# Redesigning a nanobody against a LuxR-type helix-turn-helix protein

The target is an HTH luxR-type domain-containing protein from a Bacillota bacterium.

Target sequence: MAQLPSPHRPNLLDQLSPREREILPLVAQGKDNREIGSILFISEKTAKNYVTSIRKKLGLKNRTQIALFALKEGIINLDDTID

Starting nanobody, numbered sequentially along the chain: EVQLVESGGGLVQPGGSLRLSCAASGRTRSLLYMAWFRQAPGQEREFVAGIGVYSGRTLYADSVRGRFTNSRDNSKNTLYLQMNSLRAEDTAVYYCAASTPSSVTGTDRPESFKYWGQGTLVTVSS

Computed backbone of the complex, before any changes:
Amino acid sequence: MAQLPSPHRPNLLDQLSPREREILPLVAQGKDNREIGSILFISEKTAKNYVTSIRKKLGLKNRTQIALFALKEGIINLDDTID
Amino acid sequence: EVQLVESGGGLVQPGGSLRLSCAASGRTRSLLYMAWFRQAPGQEREFVAGIGVYSGRTLYADSVRGRFTNSRDNSKNTLYLQMNSLRAEDTAVYYCAASTPSSVTGTDRPESFKYWGQGTLVTVSS
């Protein structure tokens, strides 16, 4: 089973491109690939490729782990998700 | 919560320049896009310029493209709008706005922006 990266592991976020770093909070917030594409003016397929790249670079299995990682890193927060 | 404070507005002659600043404070780690909007008397608030906090990608309204430059100081959570070749039709209250991952549905729509400053007046007059 893949484990979530420790918040003390340096440079995981630095491995993300600027575009991936922009997309990470959107994925973590539960936006699907179509919604991400609409927000960024890219295709759904292109958004899917970014999400796959983010997941692989962070060593995460799925979108749930991405959301937990983002909460742990302060990239999103509970007050934002409730609204 | 996030607080946005604009500064740099004033009176300027046509053809002149101004630089607006927007300082963001509070829980700024969740901010995703920042933008400038403006509102002239009797008109609706219109998008001027936006920037992705992480990507640095900028977007400009057609009416300001080539005259205004949007930029952000990564270390200070401060958004700048350099306004050159100002015209009378640029007269407006300029608002800084910021979106979060939960609020965003687009990058140039006011409904995507959760936080707003109180505005700074720019008057372009002879």

Every structure and binding outcome described here was computed, and none was measured in an experiment.

## Step 1: G52F and G56D

The binder's Gly52 and Gly56, both in CDR2 and neither in steady contact with the target, became phenylalanine and aspartate. The pair was predicted to bind better, making this the best design so far.

Phe52 packed against the target's Glu22 and Leu40, while Asp56 made no steady contact. Elsewhere, the binder gained contacts with Leu40 and Phe41 and lost some polar ones in CDR1. The ring probably covered exposed hydrophobic surface, though neither change was tested alone.

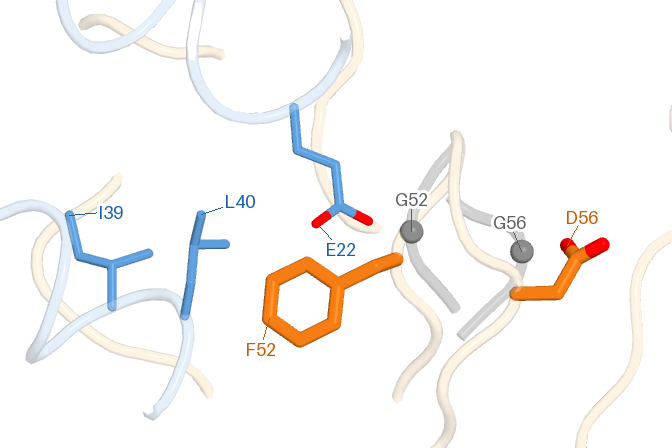
G52F and G56D near the target's Glu22, Ile39 and Leu40, with old side chains in gray, new ones in orange and target residues in blue. Here and below, any dashes link polar atoms that lie close in one sampled model; the text goes by what most predictions agree on, which may be fewer bonds.

## Step 2: Y54K and K114Q

In the binder's CDR2, Tyr54 had rested on the target's Arg21 and Glu22, while Lys114 in CDR3 had formed a salt bridge with the target's Asp80. With lysine and glutamine in their places, the design was predicted to bind worse.

Lys54 kept only the Glu22 contact, and the uncharged Gln114 had no steady partner. Either loss could explain the decline, and both changes were dropped.

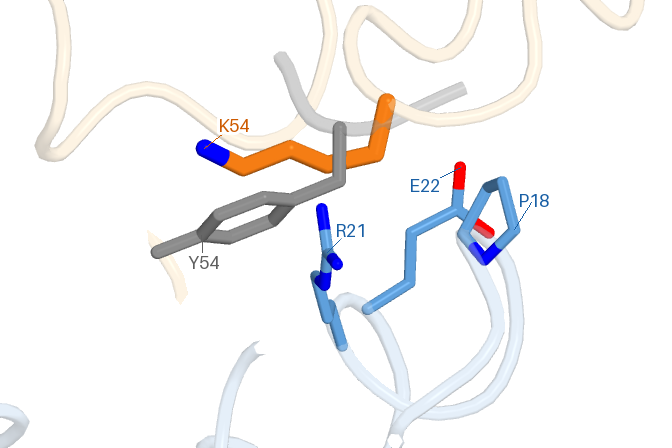
Y54K beside the target's Pro18, Arg21 and Glu22.

## Step 3: S102T

Ser102 in the binder's CDR3, which packed on the target's Gln29 and Asp80 and hydrogen-bonded to the Asp80 backbone, became threonine. Predicted binding was worse, so serine stayed.

Thr102 hydrogen-bonded to Gln29 but let go of Asp80, and the binder's Lys114 lost its salt bridge too. The extra methyl group may have disturbed the fit around Asp80.

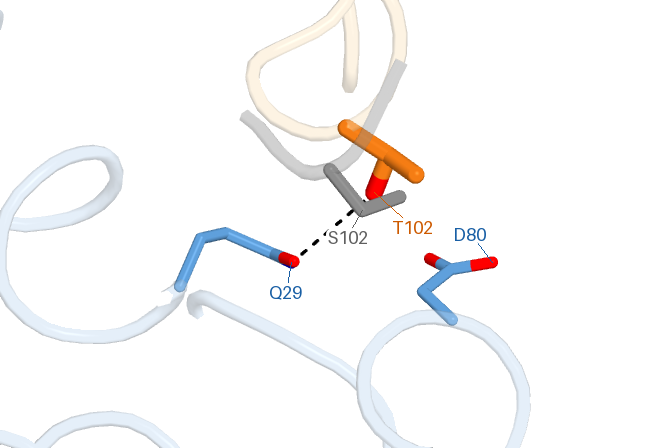
S102T with the target's Gln29 and Asp80.

## Step 4: R57E and T100H

The binder's Arg57, in CDR2, hydrogen-bonded to the backbone of the target's Leu40 but lay near the like-charged Arg19. It became glutamate, and CDR3's Thr100, which had no steady contact, became histidine. This version was predicted to bind far worse and was discarded.

No reliable bound arrangement emerged. Glutamate might seem a natural partner for Arg19, but it cannot donate arginine's hydrogen bond, and the target's acidic Glu22 was also nearby. The bulkier His100 may have contributed.

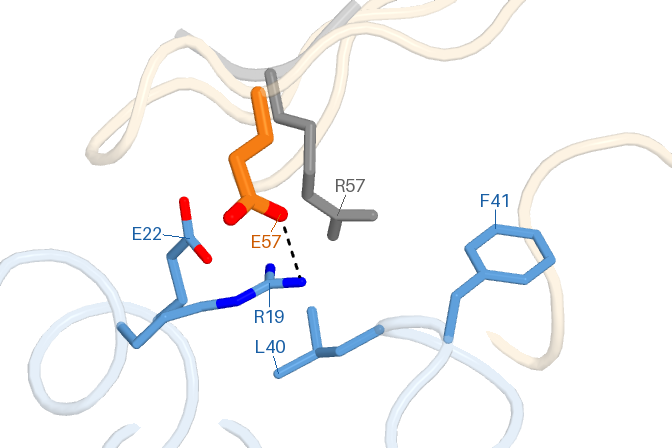
R57E among the target's Arg19, Glu22, Leu40 and Phe41.

## Step 5: T107S

Thr107, a CDR3 residue lying against the target's Phe41, was trimmed to serine. The result was predicted to bind worse and was not kept.

Ser107 still touched Phe41, but the binder's CDR1 lost contacts with Glu73 and Leu26. Threonine's methyl group may have steadied the fit, although the local contacts offered no clear explanation.

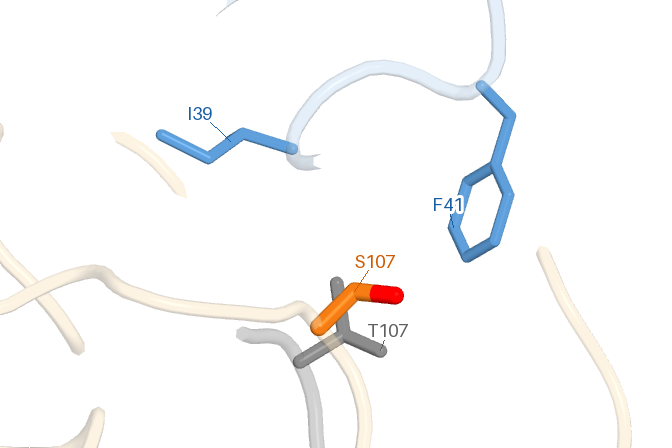
T107S next to the target's Ile39 and Phe41.

## Step 6: R29K and Y54R

The binder's Arg29, in CDR1, hydrogen-bonded to the backbone of the target's Glu73, and Tyr54 packed on Arg21 and Glu22. They became lysine and arginine, respectively. Together they were predicted to bind far better, and both entered the best design so far.

Lys29 kept the hydrogen bond and added packing on Gly74, while Arg54 lay against Arg21 and Ile75. The binder's Arg27 regained a salt bridge with Asp79 lost in step 1, Ser30 met Ile76, and Leu32 met Pro25, though a few CDR2 and CDR3 contacts lapsed. The gain probably reflected closer seating on the target's Glu73–Asp79 stretch, with neither change separable from the other.

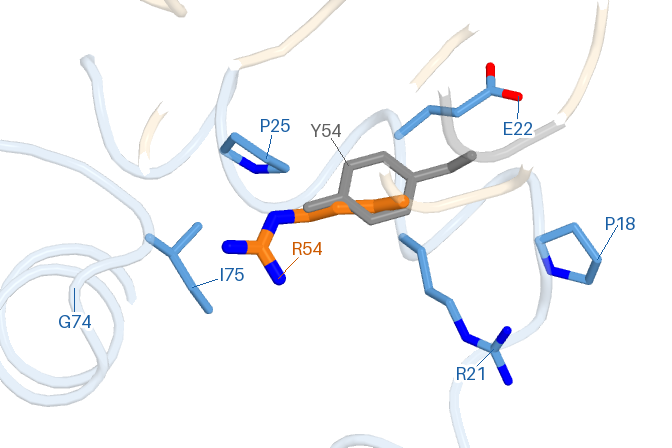
Y54R with the target's Arg21, Glu22, Gly74 and Ile75.

## Step 7: S55T and T105D

Ser55 in the binder's CDR2 nestled against the target's Pro18 and Glu22, hydrogen-bonding to the latter, while CDR3's Thr105 only grazed Ile39. Changing them to threonine and aspartate gave a design predicted to bind far worse, which was set aside.

Its position on the target was uncertain. Threonine's branch may have crowded a snug site, or aspartate may have been unwelcome beside the hydrophobic Ile39.

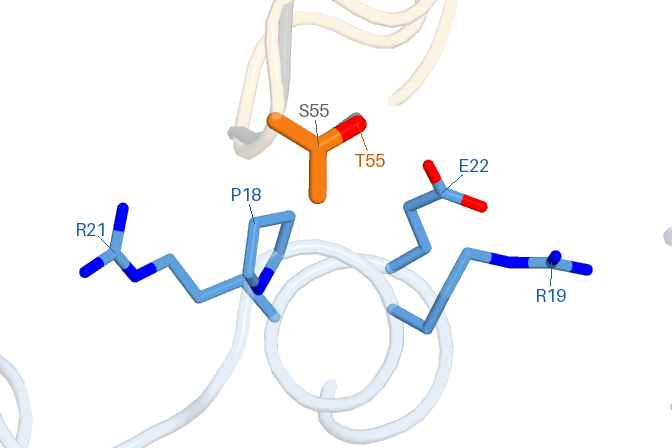
S55T, overlaid on the earlier design's pose, near the target's Pro18, Arg19 and Glu22.

## Step 8: S30G and R57Y

The binder's Ser30, which touched the target's Ile76 from CDR1, became glycine. Arg57, by now packing on Arg19 and forming a salt bridge with Glu22, became tyrosine. The design was predicted to bind far worse, and neither change survived.

No dependable complex was modelled. Tyrosine could not supply the salt bridge, and glycine may have loosened CDR1.

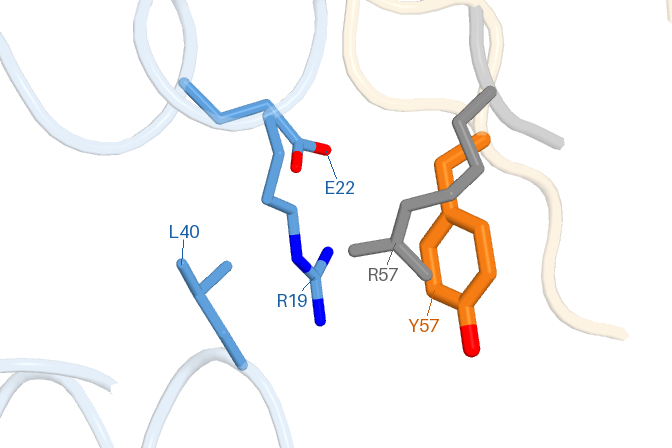
R57Y beside the target's Arg19, Glu22 and Leu40.

## Step 9: R57F

Next, the binder's Arg57 alone was changed, trading the side chain that touched the target's Arg19 and Glu22 for phenylalanine. This too was predicted to bind far worse, so arginine remained.

Again the binder found no convincing placement. Arginine's reach and polar contacts apparently outweighed any repulsion from Arg19, a reading that also fit the glutamate and tyrosine variants.

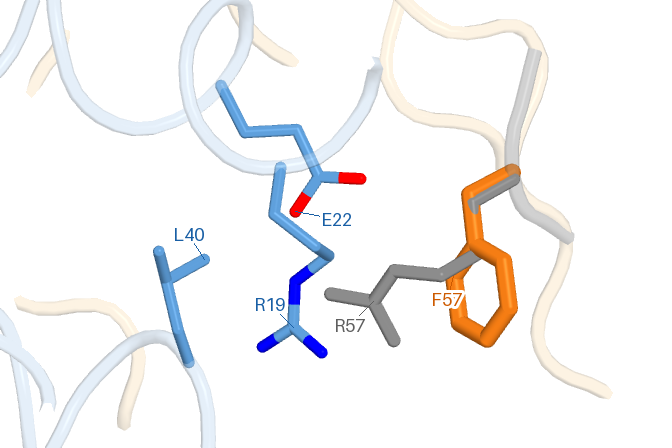
R57F, superimposed on the earlier design's pose, with the target's Arg19, Glu22 and Leu40.

## Step 10: L32I and P101A

Leu32 in CDR1 packed on the target's Pro25 and Leu26, and Pro101 in CDR3 on Pro25, Gln29 and Ile76. With isoleucine and alanine substituted, the binder was predicted to bind about as well as before, and the best design so far stayed unchanged.

Ile32 kept leucine's partners. Ala101 exchanged Ile76 for Leu26 and made a backbone hydrogen bond to Lys31. These nonpolar replacements seemed to cover the patch comparably well.

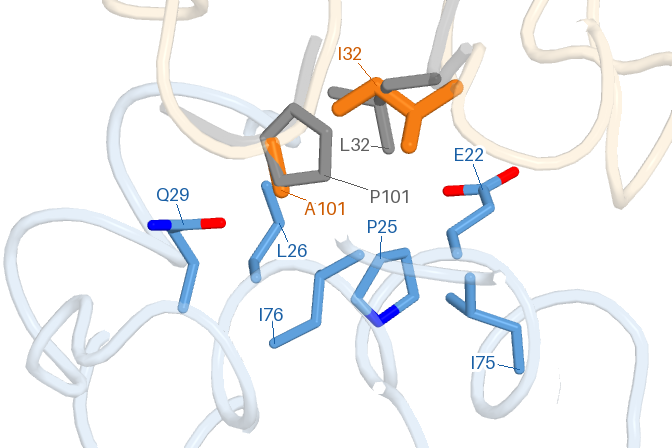
L32I and P101A against the target's Pro25, Leu26, Gln29 and Ile76.

## Step 11: R54N and S55W

The binder's Arg54, lying on the target's Arg21 and Ile75, became asparagine, and Ser55, at Pro18 and Glu22, became tryptophan. Predicted binding was far worse, and the pair was rejected.

No trustworthy bound structure resulted. Asparagine may have been too short to reach Ile75, and tryptophan was probably too large for serine's niche.

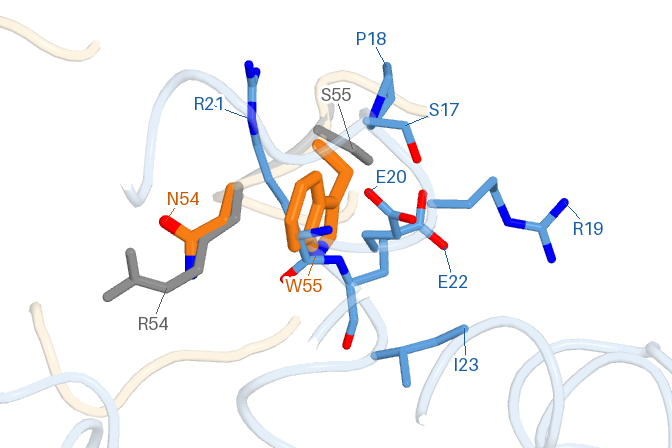
R54N and S55W, laid onto the earlier design's pose, along the target's Ser17–Ile23 segment.

## Step 12: F52R

Arginine replaced the binder's Phe52, which had packed on the target's Glu22 and Leu40. The variant was predicted to bind far worse and went no further.

It had no well-defined docking position. Although Glu22 offered an opposite charge, a flexible, charged side chain was probably a poor substitute for a ring against Leu40.

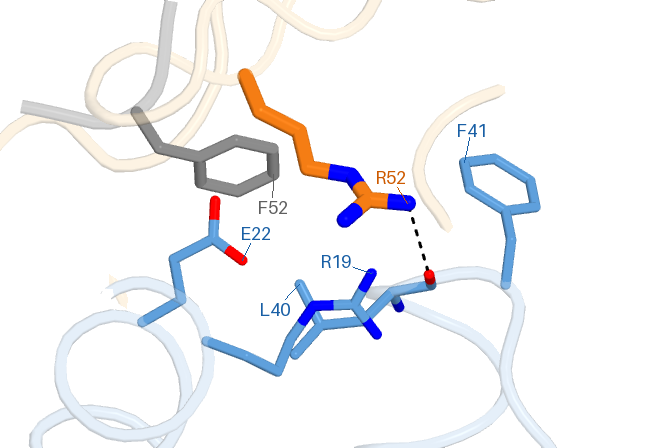
F52R near the target's Arg19, Glu22, Leu40 and Phe41.

## Step 13: L32F

The binder's Leu32, resting on the target's Pro25 and Leu26, was enlarged to phenylalanine. This single change was predicted to bind better and gave a new best design so far.

Phe32 kept both partners and also reached Glu22 and Ile39, while the binder's Ser102 recovered its hydrogen bond to the Asp80 backbone. The ring likely filled space between the target's helices that leucine and isoleucine had left open.

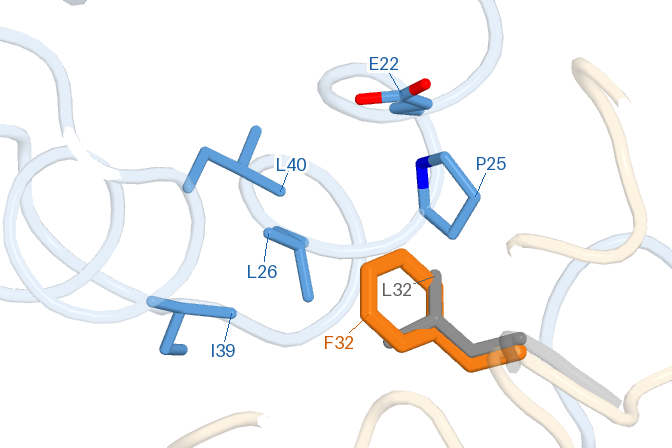
L32F amid the target's Glu22, Pro25, Leu26 and Ile39.

## Step 14: F32S and L59I

Phe32, spanning the target's Glu22, Pro25, Leu26 and Ile39, became serine, and CDR2's Leu59, which only brushed Phe41, became isoleucine. The combination was predicted to bind far worse and was abandoned.

The complex could not be modelled with confidence. Leaving the hydrophobic patch uncovered seemed the likelier cause, though Ile59 could not be ruled out.

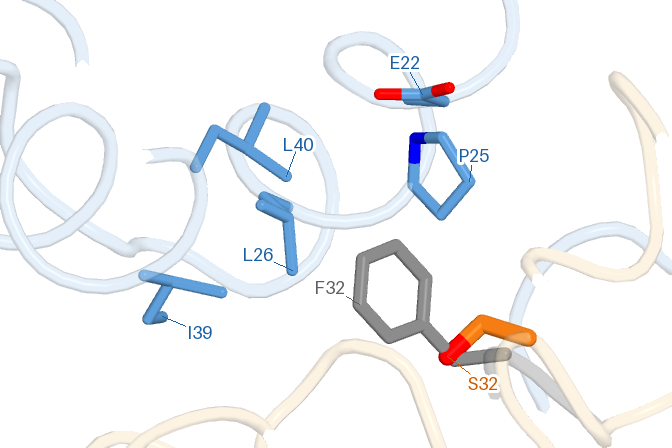
F32S, overlaid on the earlier design's pose, with the target's Pro25, Leu26 and Ile39.

## Step 15: F52H

The binder's Phe52, against the target's Glu22 and Leu40, was changed to histidine. The design was predicted to bind far worse, leaving phenylalanine in place.

No reliable placement was found. A ring alone was apparently not enough, perhaps because histidine's is smaller and more polar.

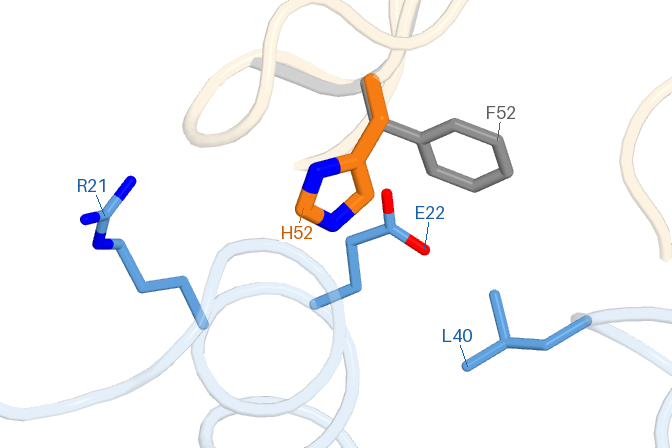
F52H, placed on the earlier design's pose, near the target's Arg21, Glu22 and Leu40.

## Step 16: S55A

The binder's Ser55, which touched the target's Pro18 and hydrogen-bonded to Glu22, became alanine. Without the hydroxyl, it was predicted to bind far worse, and serine was retained.

Ala55 still packed on both residues, but the hydrogen bond vanished, as did the binder's Arg57 packing on Arg19. The hydroxyl probably helped anchor CDR2. Threonine also has one, so step 7 may have reflected crowding or the accompanying T105D.

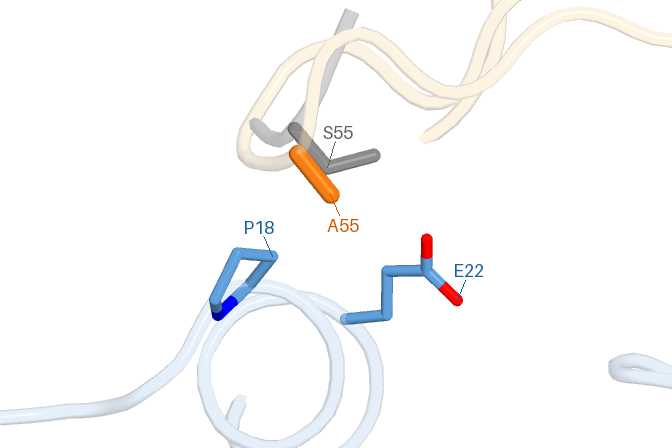
S55A beside the target's Pro18 and Glu22.

## Step 17: F52S and Y115L

Serine replaced the binder's Phe52 at the target's Glu22 and Leu40, and leucine replaced CDR3's Tyr115, which had no steady contact. This pairing was predicted to bind far worse and was not carried forward.

Ser52 reached only Glu22, Leu115 remained out of contact, and the binder's Phe32 lost Ile39. New hydrogen bonds from Ser102 to Asp80 did not compensate. Uncovering Leu40 was a plausible cause, although Leu115 could have acted indirectly.

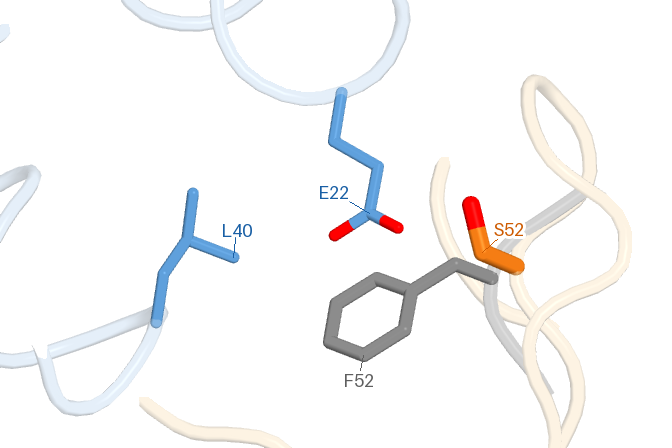
F52S with the target's Glu22 and Leu40.

## Step 18: F52Y

The binder's Phe52, packed on the target's Glu22 and Leu40, became tyrosine. Predicted binding was about the same, so phenylalanine stayed.

Tyr52 preserved the packing and added a hydrogen bond to the Ile39 backbone, while the binder's Phe32 lost touch with Glu22. The shared six-membered ring seemed to matter most, with the hydroxyl bringing no clear net benefit.

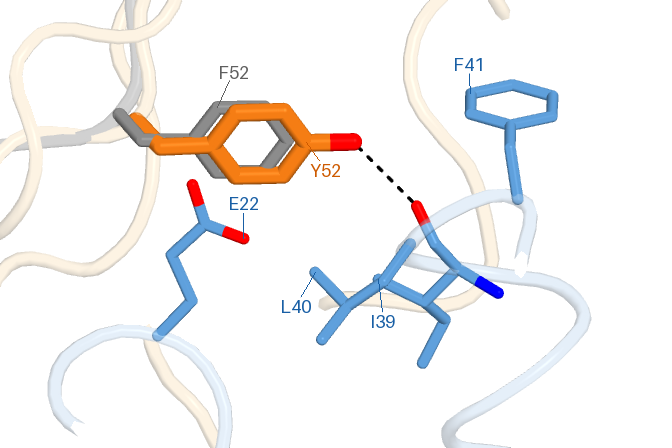
F52Y among the target's Glu22, Ile39, Leu40 and Phe41.

## The final design

The best design overall came from step 13 and carried R29K, L32F, G52F, Y54R and G56D. It was predicted to bind far better than the starting nanobody, with a confidently modelled interface.

Final sequence: EVQLVESGGGLVQPGGSLRLSCAASGRTKSLFYMAWFRQAPGQEREFVAGIFVRSDRTLYADSVRGRFTNSRDNSKNTLYLQMNSLRAEDTAVYYCAASTPSSVTGTDRPESFKYWGQGTLVTVSS

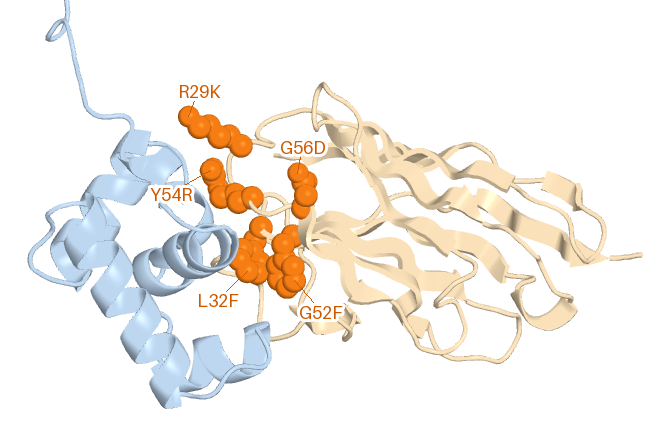
The whole final complex, with the target in pale blue, the binder in pale orange and side chains that differ from the start as orange spheres.

## What this target wants from a binder

The predictions favored aromatic side chains over the target's hydrophobic helical surface: phenylalanine at binder position 32, covering Pro25, Leu26 and Ile39, and phenylalanine or tyrosine at 52, against Leu40. Both phenylalanines also touched the target's Glu22, whose preferred polar partners were the binder's small, hydrogen-bonding Ser55 and its positively charged Arg57.

Around that core, the models favored Lys29 and Arg54, as a pair, against the target's Glu73–Ile75 loop region. Ser102 at Asp80 and Thr107 at Phe41 each outperformed a close chemical relative. The binder's Arg27 and Lys114 supplied salt bridges to Asp79 and Asp80, though their value was never isolated, and position 101 tolerated alanine alongside L32I.

The predictions argued against small or charged residues or histidine at 52, against losing the hydroxyl at 55, and against replacing Arg57 merely because it sits near a like charge. Added bulk at 55 and serine at 32 also looked unfavorable, although each was tried only alongside another change.